# Nanobody substitutions against a plasmid stabilization protein

Our target was a plasmid stabilization protein from Alphaproteobacteria.

Target sequence: MTTPLPVIITPNAADDLTASWTYLRDRNPRAADEWLAGIRDTILDLGTMPEAHPIAPESREFDLAVRRALYGKATRWRIYFAVIDGAVRVLHVRHGRRSDWQP

Starting nanobody, numbered sequentially along the chain: EVQLVESGGGVVQPGGSLRLSCAASGFTFSDYVMYWYRQAAGIERELIASILLGGLAFYVDSVKGRFTISRDNSENTMYLQMNSLRAEDTGLYYCAAQFGELLLGNSTEYLDYWGQGTLVTVSS

Every structure and every effect on binding you will meet here was a computer prediction, and none was measured.

## 1. L52W/L102R

Let's begin with the starting nanobody as our baseline. Its Leu52, in CDR2, rested on target Ala14, while its Leu102, in CDR3, lay against target Ile9 and shared a backbone hydrogen bond with it. With L52W/L102R, the binder was expected to bind far less tightly. No reliable binding arrangement emerged, so we could not tell whether the bulky ring, the new charge or both were responsible.

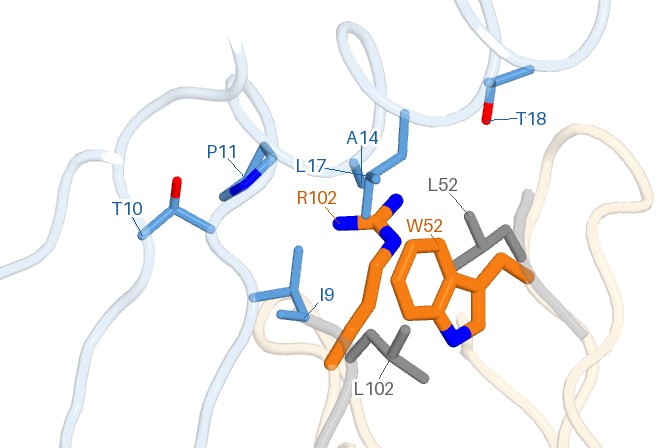
L52W/L102R near target Ile9, Ala14 and Thr18, with old side chains gray, new ones orange and target residues blue. The close-ups each come from a single predicted structure, whose polar contacts are dashed; the text counts only contacts that most of the models share.

## 2. L102I/S107Y

This variant changed binder Leu102, the partner of target Ile9, and binder Ser107, a CDR3 residue that grazed target Pro6. Its predicted affinity sank far below the baseline. Yet Ile102 kept its contacts and added target Ala14, while Tyr107 met target Leu5 and Pro6 and hydrogen-bonded to the Leu5 backbone. Those gains did not explain the loss.

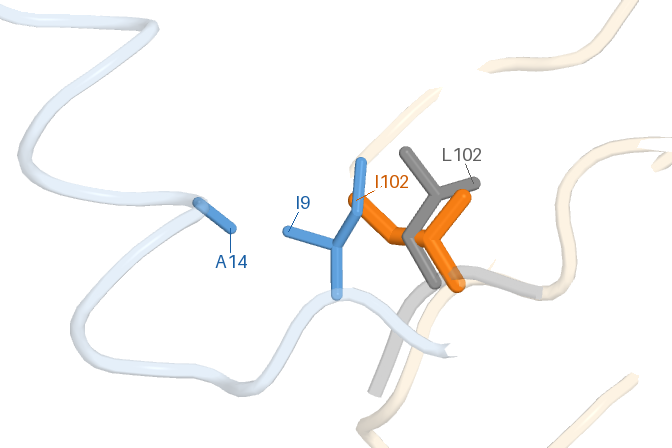
L102I beside target Ile9 and Ala14.

## 3. L56W

In CDR2, binder Leu56 nestled among the target's helical residues Leu17, Thr18, Trp21 and Leu36. The model suggested that L56W left affinity much lower than before. The variant could not be placed with confidence. Tryptophan may have been too large for this mostly hydrophobic site.

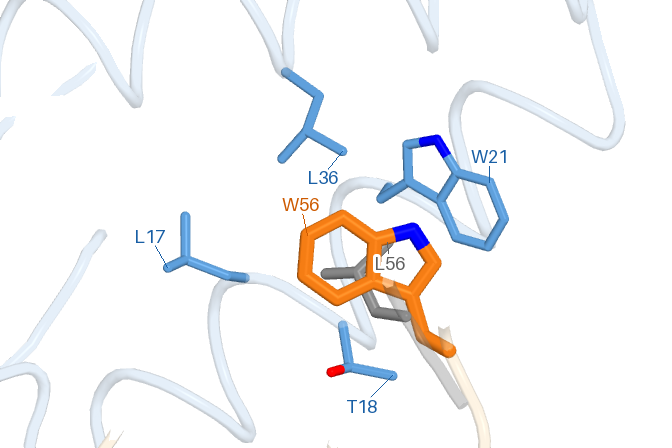
L56W among target Leu17, Thr18, Trp21 and Leu36.

## 4. A57P

Next door, binder Ala57 only brushed target Leu36. The A57P variant's modelled grip was looser than before. Proline reached target Trp21, but over in CDR3, binder Leu104 lost target Leu44. Perhaps the rigid proline shifted how the whole nanobody sat.

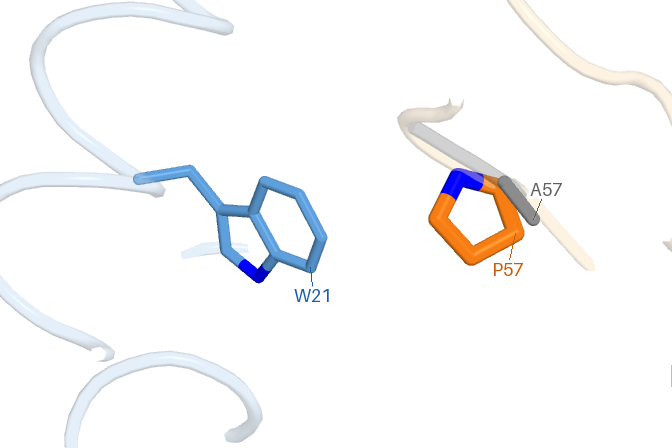
A57P beside target Trp21.

## 5. A57F/L103D

Here both original residues made only light contact: binder Ala57 with target Leu36, and binder Leu103, in CDR3, with target Pro6, Val7 and Ile8. As a result of A57F/L103D, computed affinity decreased sharply. There was no dependable complex to inspect. Crowding by the ring, or a charge beside nonpolar residues, could have contributed.

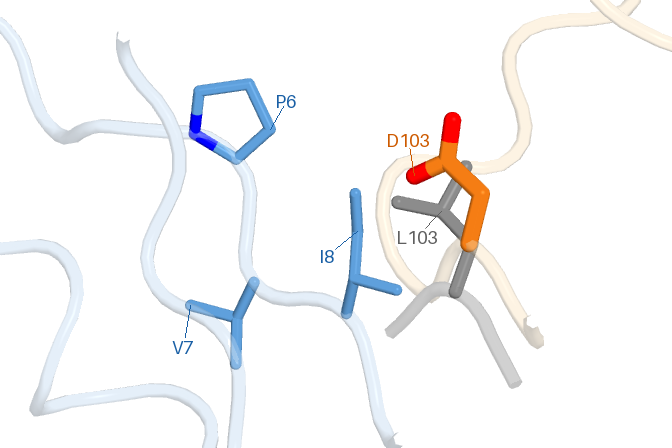
L103D alongside target Pro6, Val7 and Ile8.

## 6. L104F/S107T

Binder Leu104 shared a backbone hydrogen bond with target Val7 and sat between the target's strand (Val7, Ile9) and helix (Arg40, Ile43, Leu44). Binder Ser107 skimmed target Pro6. With L104F/S107T, the nanobody was expected to bind less tightly. Phe104 kept the same partners, while Thr107 had no lasting contact. The ring may have fitted less comfortably, though neither substitution was tested alone.

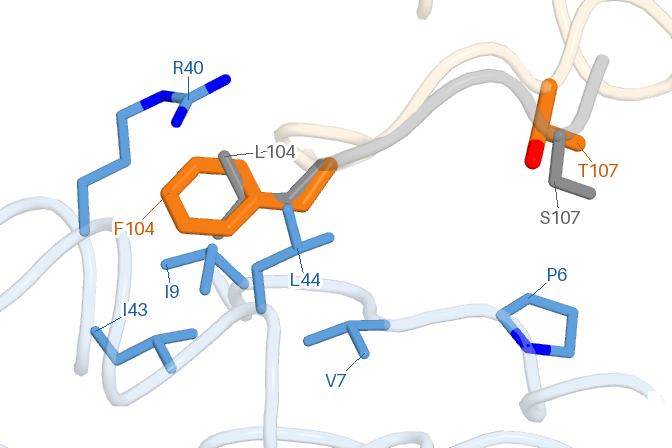
L104F/S107T with target Pro6, Val7, Ile9, Arg40, Ile43 and Leu44.

## 7. L56Y

Back at binder Leu56, surrounded by target Leu17, Thr18, Trp21 and Leu36, the substitution was tyrosine. The variant's predicted affinity fell far below the baseline. As with tryptophan, its placement was uncertain. Together, the results suggested a site with room for leucine but little for a large aromatic ring.

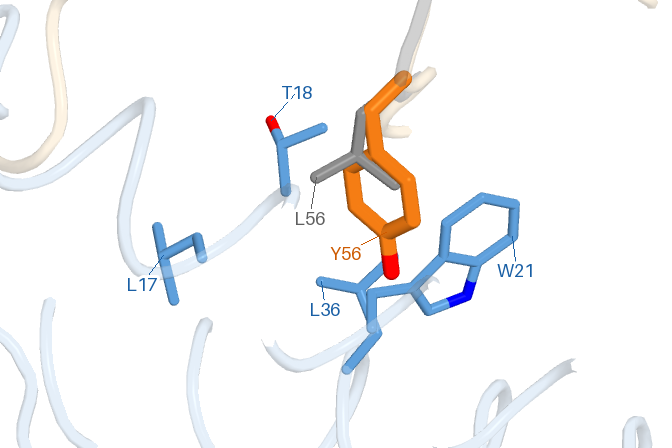
L56Y, overlaid on the baseline's pose, with target Leu17, Thr18, Trp21 and Leu36.

## 8. L53P/L102P

Prolines replaced binder Leu53, a CDR2 residue without a persistent target contact, and binder Leu102, which held target Ile9. The model suggested that L53P/L102P left affinity far lower, and it offered no convincing complex. Because proline restricts the backbone, either substitution might have distorted its loop.

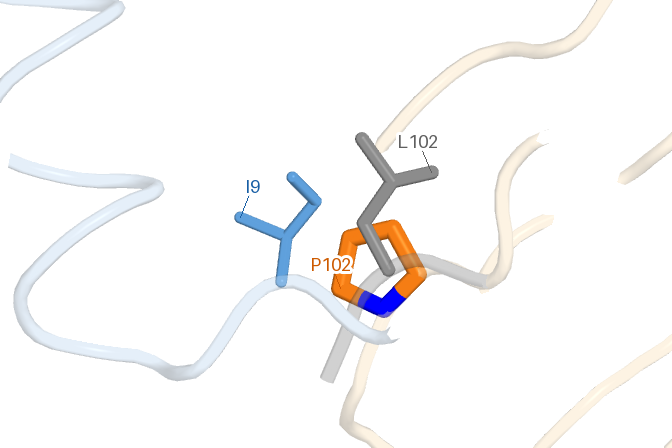
L102P beside target Ile9.

## 9. G54K

Binder Gly54, in CDR2, had no regular partner on the target. The G54K variant's predicted grip was tighter than before. The lysine made glancing contact with target Asp15 and Thr18, so attraction to the negative aspartate was a plausible reason, although no salt bridge appeared. G54K became part of the baseline.

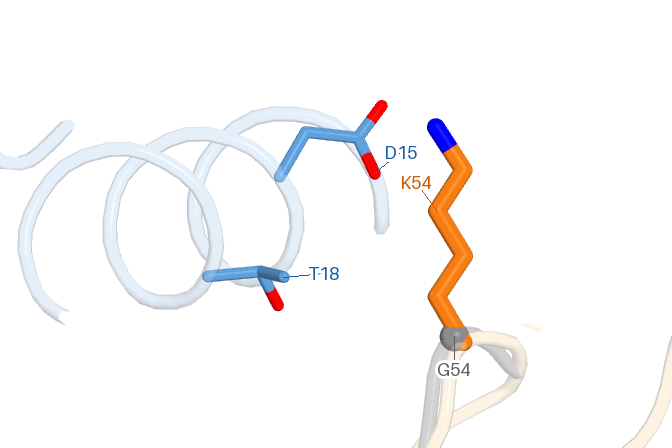
G54K near target Asp15 and Thr18.

## 10. L103V

Binder Leu103 lay loosely along target Pro6, Val7 and Ile8. As a result of L103V, modelled affinity increased. Valine only brushed target Val7 and Ile8, and binder Leu104 lost target Arg40, so the contacts gave no obvious explanation. Valine's preference for an extended backbone may have helped CDR3 follow the target's strand. The baseline now carried G54K/L103V.

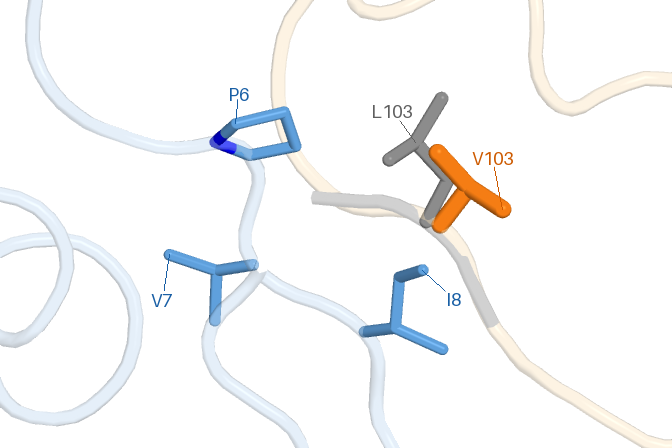
L103V alongside target Pro6, Val7 and Ile8.

## 11. L102I

Now L102I came on its own, replacing the binder leucine that lay against target Ile9. With this substitution, the binder was expected to bind far less tightly. Again isoleucine kept the backbone hydrogen bond and touched target Ile9 and Ala14, leaving the drop unexplained by contacts. Possibly a branch so close to the backbone strained the fit at this position.

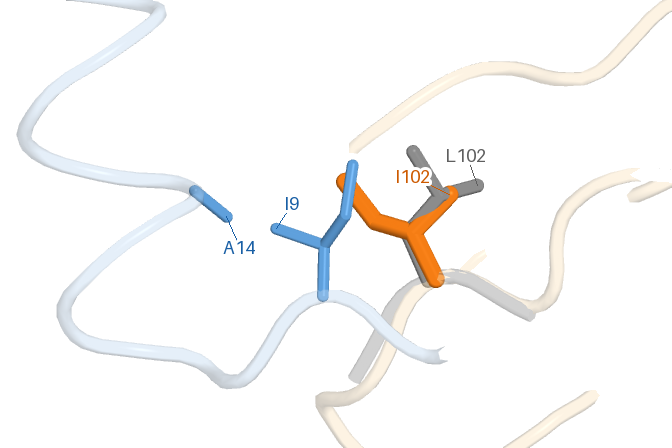
L102I with target Ile9 and Ala14.

## 12. L52S

Binder Leu52, which leaned on target Ala14, became a small, polar serine. The variant's predicted affinity stayed roughly level with the baseline. Ser52 gave up Ala14 and just reached target Thr18, while binder Lys54 settled against target Asp15 in a salt bridge. That gain may have offset the loss. The substitution was not kept.

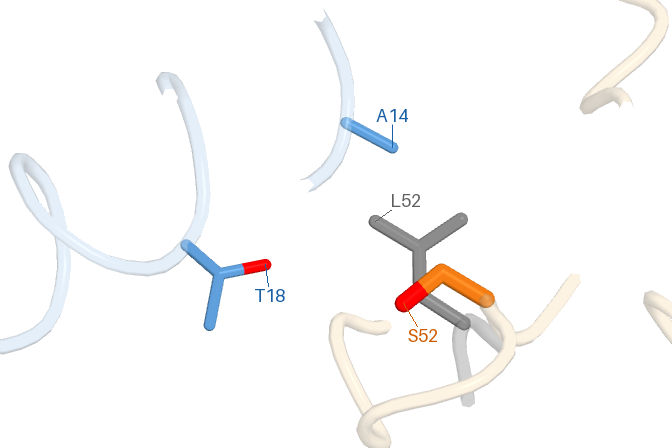
L52S near target Ala14 and Thr18.

## 13. F58Q

Binder Phe58, in CDR2, lay across Leu36 and Arg40 on a target helix. The model suggested that F58Q left affinity much lower than before. Glutamine made only faint contact with those residues and target Leu17. A flexible, polar side chain probably could not replace the ring's broad nonpolar face.

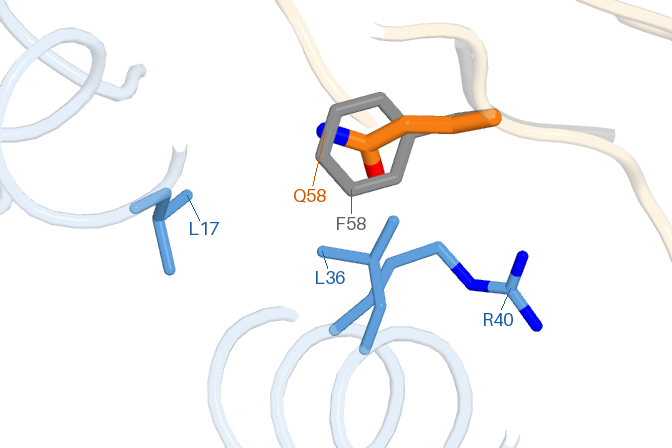
F58Q with target Leu17, Leu36 and Arg40.

## 14. E101M

In CDR3, binder Glu101 rested against target Ile8 and formed a salt bridge with target Arg89. The E101M variant's computed grip was far looser. Methionine preserved the Ile8 contact but had no charge to offer Arg89, which pointed to the salt bridge as glutamate's likely contribution.

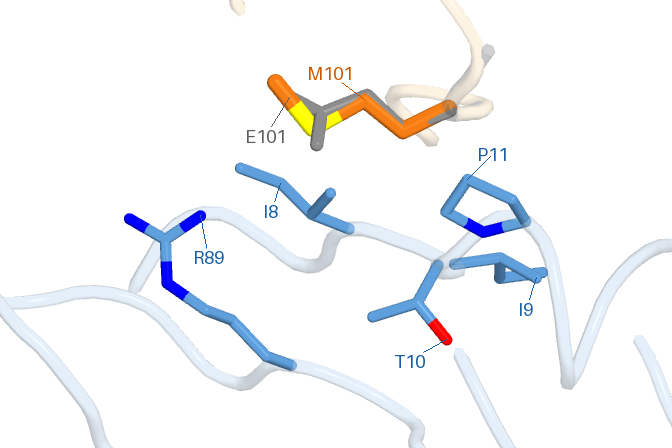
E101M with target Ile8, Pro11 and Arg89.

## 15. F58L/L102P

This pair altered binder Phe58, which covered target Leu36 and Arg40, and binder Leu102, at target Ile9. As a result of F58L/L102P, predicted affinity decreased steeply. Leu58 retained only Leu36, while Pro102 kept both its packing and its backbone bond with Ile9.

Elsewhere, binder Lys54 formed a salt bridge with target Asp15, binder Lys64 met target Ala37, and binder Asp61 approached the similarly charged target Asp41. Lost ring packing, loop strain or charge repulsion could each have played a part.

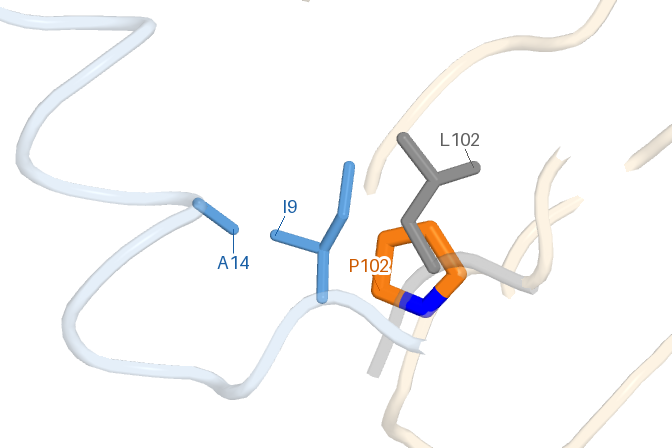
L102P near target Ile9 and Ala14.

## 16. G100D

Binder Gly100, in CDR3, grazed target Thr10 and Pro11. With G100D, the binder was expected to bind about as tightly as before. Aspartate sat more fully against Pro11 but found no charged partner, which may be why it added little. The baseline kept its glycine.

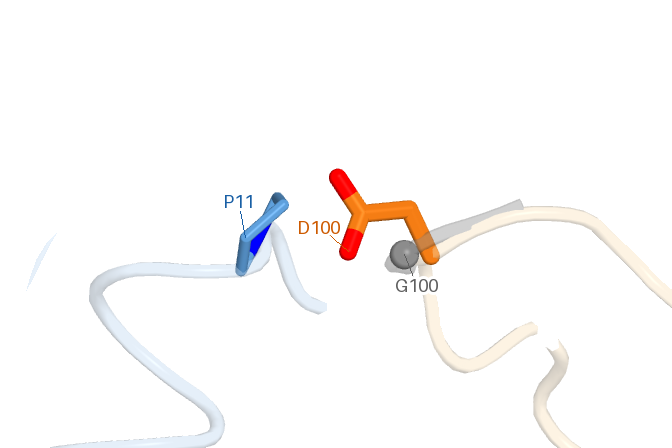
G100D beside target Pro11.

## 17. L102D

Aspartate next replaced binder Leu102, the hydrophobic neighbor of target Ile9. The variant's computed affinity dropped below the baseline. The backbone hydrogen bond survived, but the packing against Ile9 disappeared, a likely cause. Notice that the predicted loss was milder than with isoleucine, so shape may have mattered as well as hydrophobicity: aspartate branches at the same carbon as leucine.

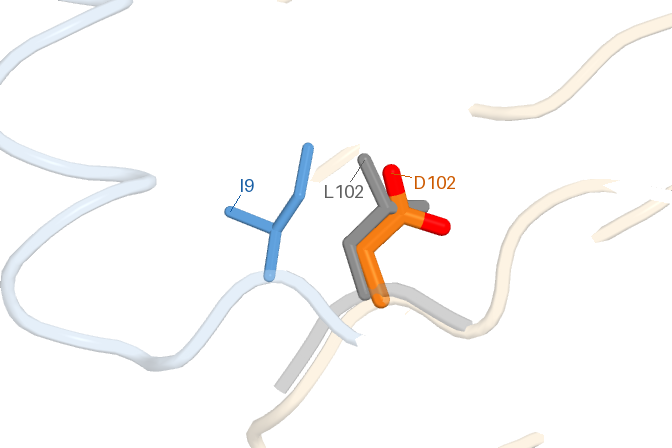
L102D beside target Ile9.

## 18. Y59F

Binder Tyr59, in CDR2, had only a marginal contact with target Arg40. The model suggested that Y59F left affinity about where it was. Phenylalanine made no sustained contact, so the hydroxyl had probably contributed little. The baseline was unchanged.

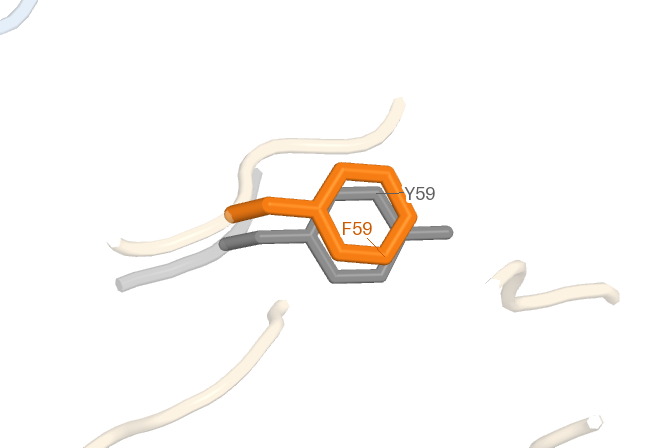
Y59F, with no target residue near enough to be drawn.

## 19. G105S/S107V

In CDR3, binder Gly105 lightly touched target Leu44, and binder Ser107 skimmed target Pro6. The G105S/S107V variant's predicted grip was tighter than before. Both new residues pressed against Pro6, and Ser105 hydrogen-bonded to the backbone of target Val7 through its own backbone and its hydroxyl. Binder Leu104 regained target Arg40 but lost target Ile9. Longer pairing with the target's strand probably helped, though the credit could not be divided. Both substitutions were kept.

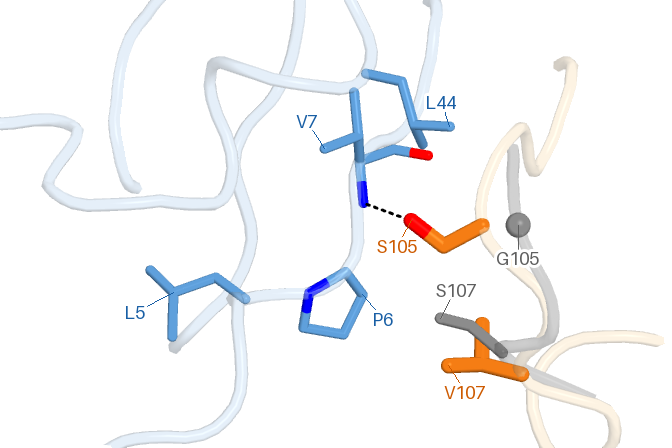
G105S/S107V with target Leu5, Pro6, Val7 and Leu44.

## What this target wanted from a binder

The best design overall carried G54K/L103V/G105S/S107V. It was predicted to bind far more tightly than the starting nanobody, and its interface was modelled with confidence.

Final sequence: EVQLVESGGGVVQPGGSLRLSCAASGFTFSDYVMYWYRQAAGIERELIASILLKGLAFYVDSVKGRFTISRDNSENTMYLQMNSLRAEDTGLYYCAAQFGELVLSNVTEYLDYWGQGTLVTVSS

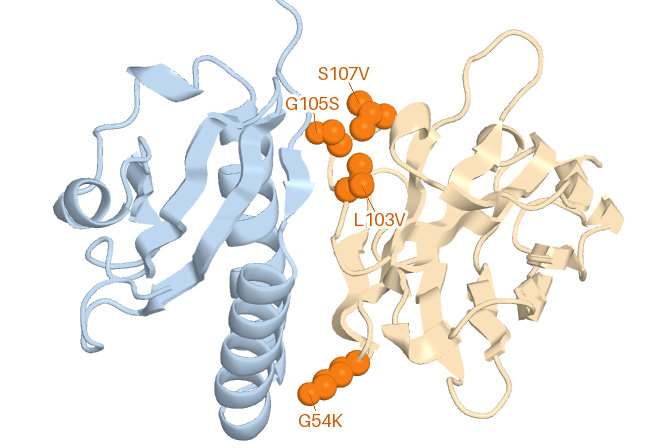
The whole final complex, with the target pale blue, the binder pale orange and side chains that differ from the start as orange spheres.

So what should you take away? Along the target's strand, the predictions favored a CDR3 that paired backbone to backbone, through binder positions 102, 104 and 105. They favored leucine at 102 against target Ile9, valine at 103, and a negative charge at 101 facing target Arg89. Binder Leu104 spanned strand and helix, while Ser105 and Val107, favored as a pair, joined the unchanged Tyr110 around target Pro6.

On the target's helices, the predictions favored hydrophobic CDR2 side chains of a suitable size: leucine at 56 among target Leu17, Trp21 and Leu36, and phenylalanine at 58 over target Leu36 and Arg40. They also preferred lysine at binder position 54, near target Asp15. Binder positions 52, 59 and 100 each tolerated a substitution without a predicted gain.

They disfavored large rings at binder position 56, glutamine at 58, loss of the charge at 101, and isoleucine or aspartate at 102. Every variant with a new proline also lost predicted affinity, although only A57P tested one alone. Overall, the predictions favored preserving the well-packed core and the salt bridge to target Arg89, and refining the lightly engaged positions beside them.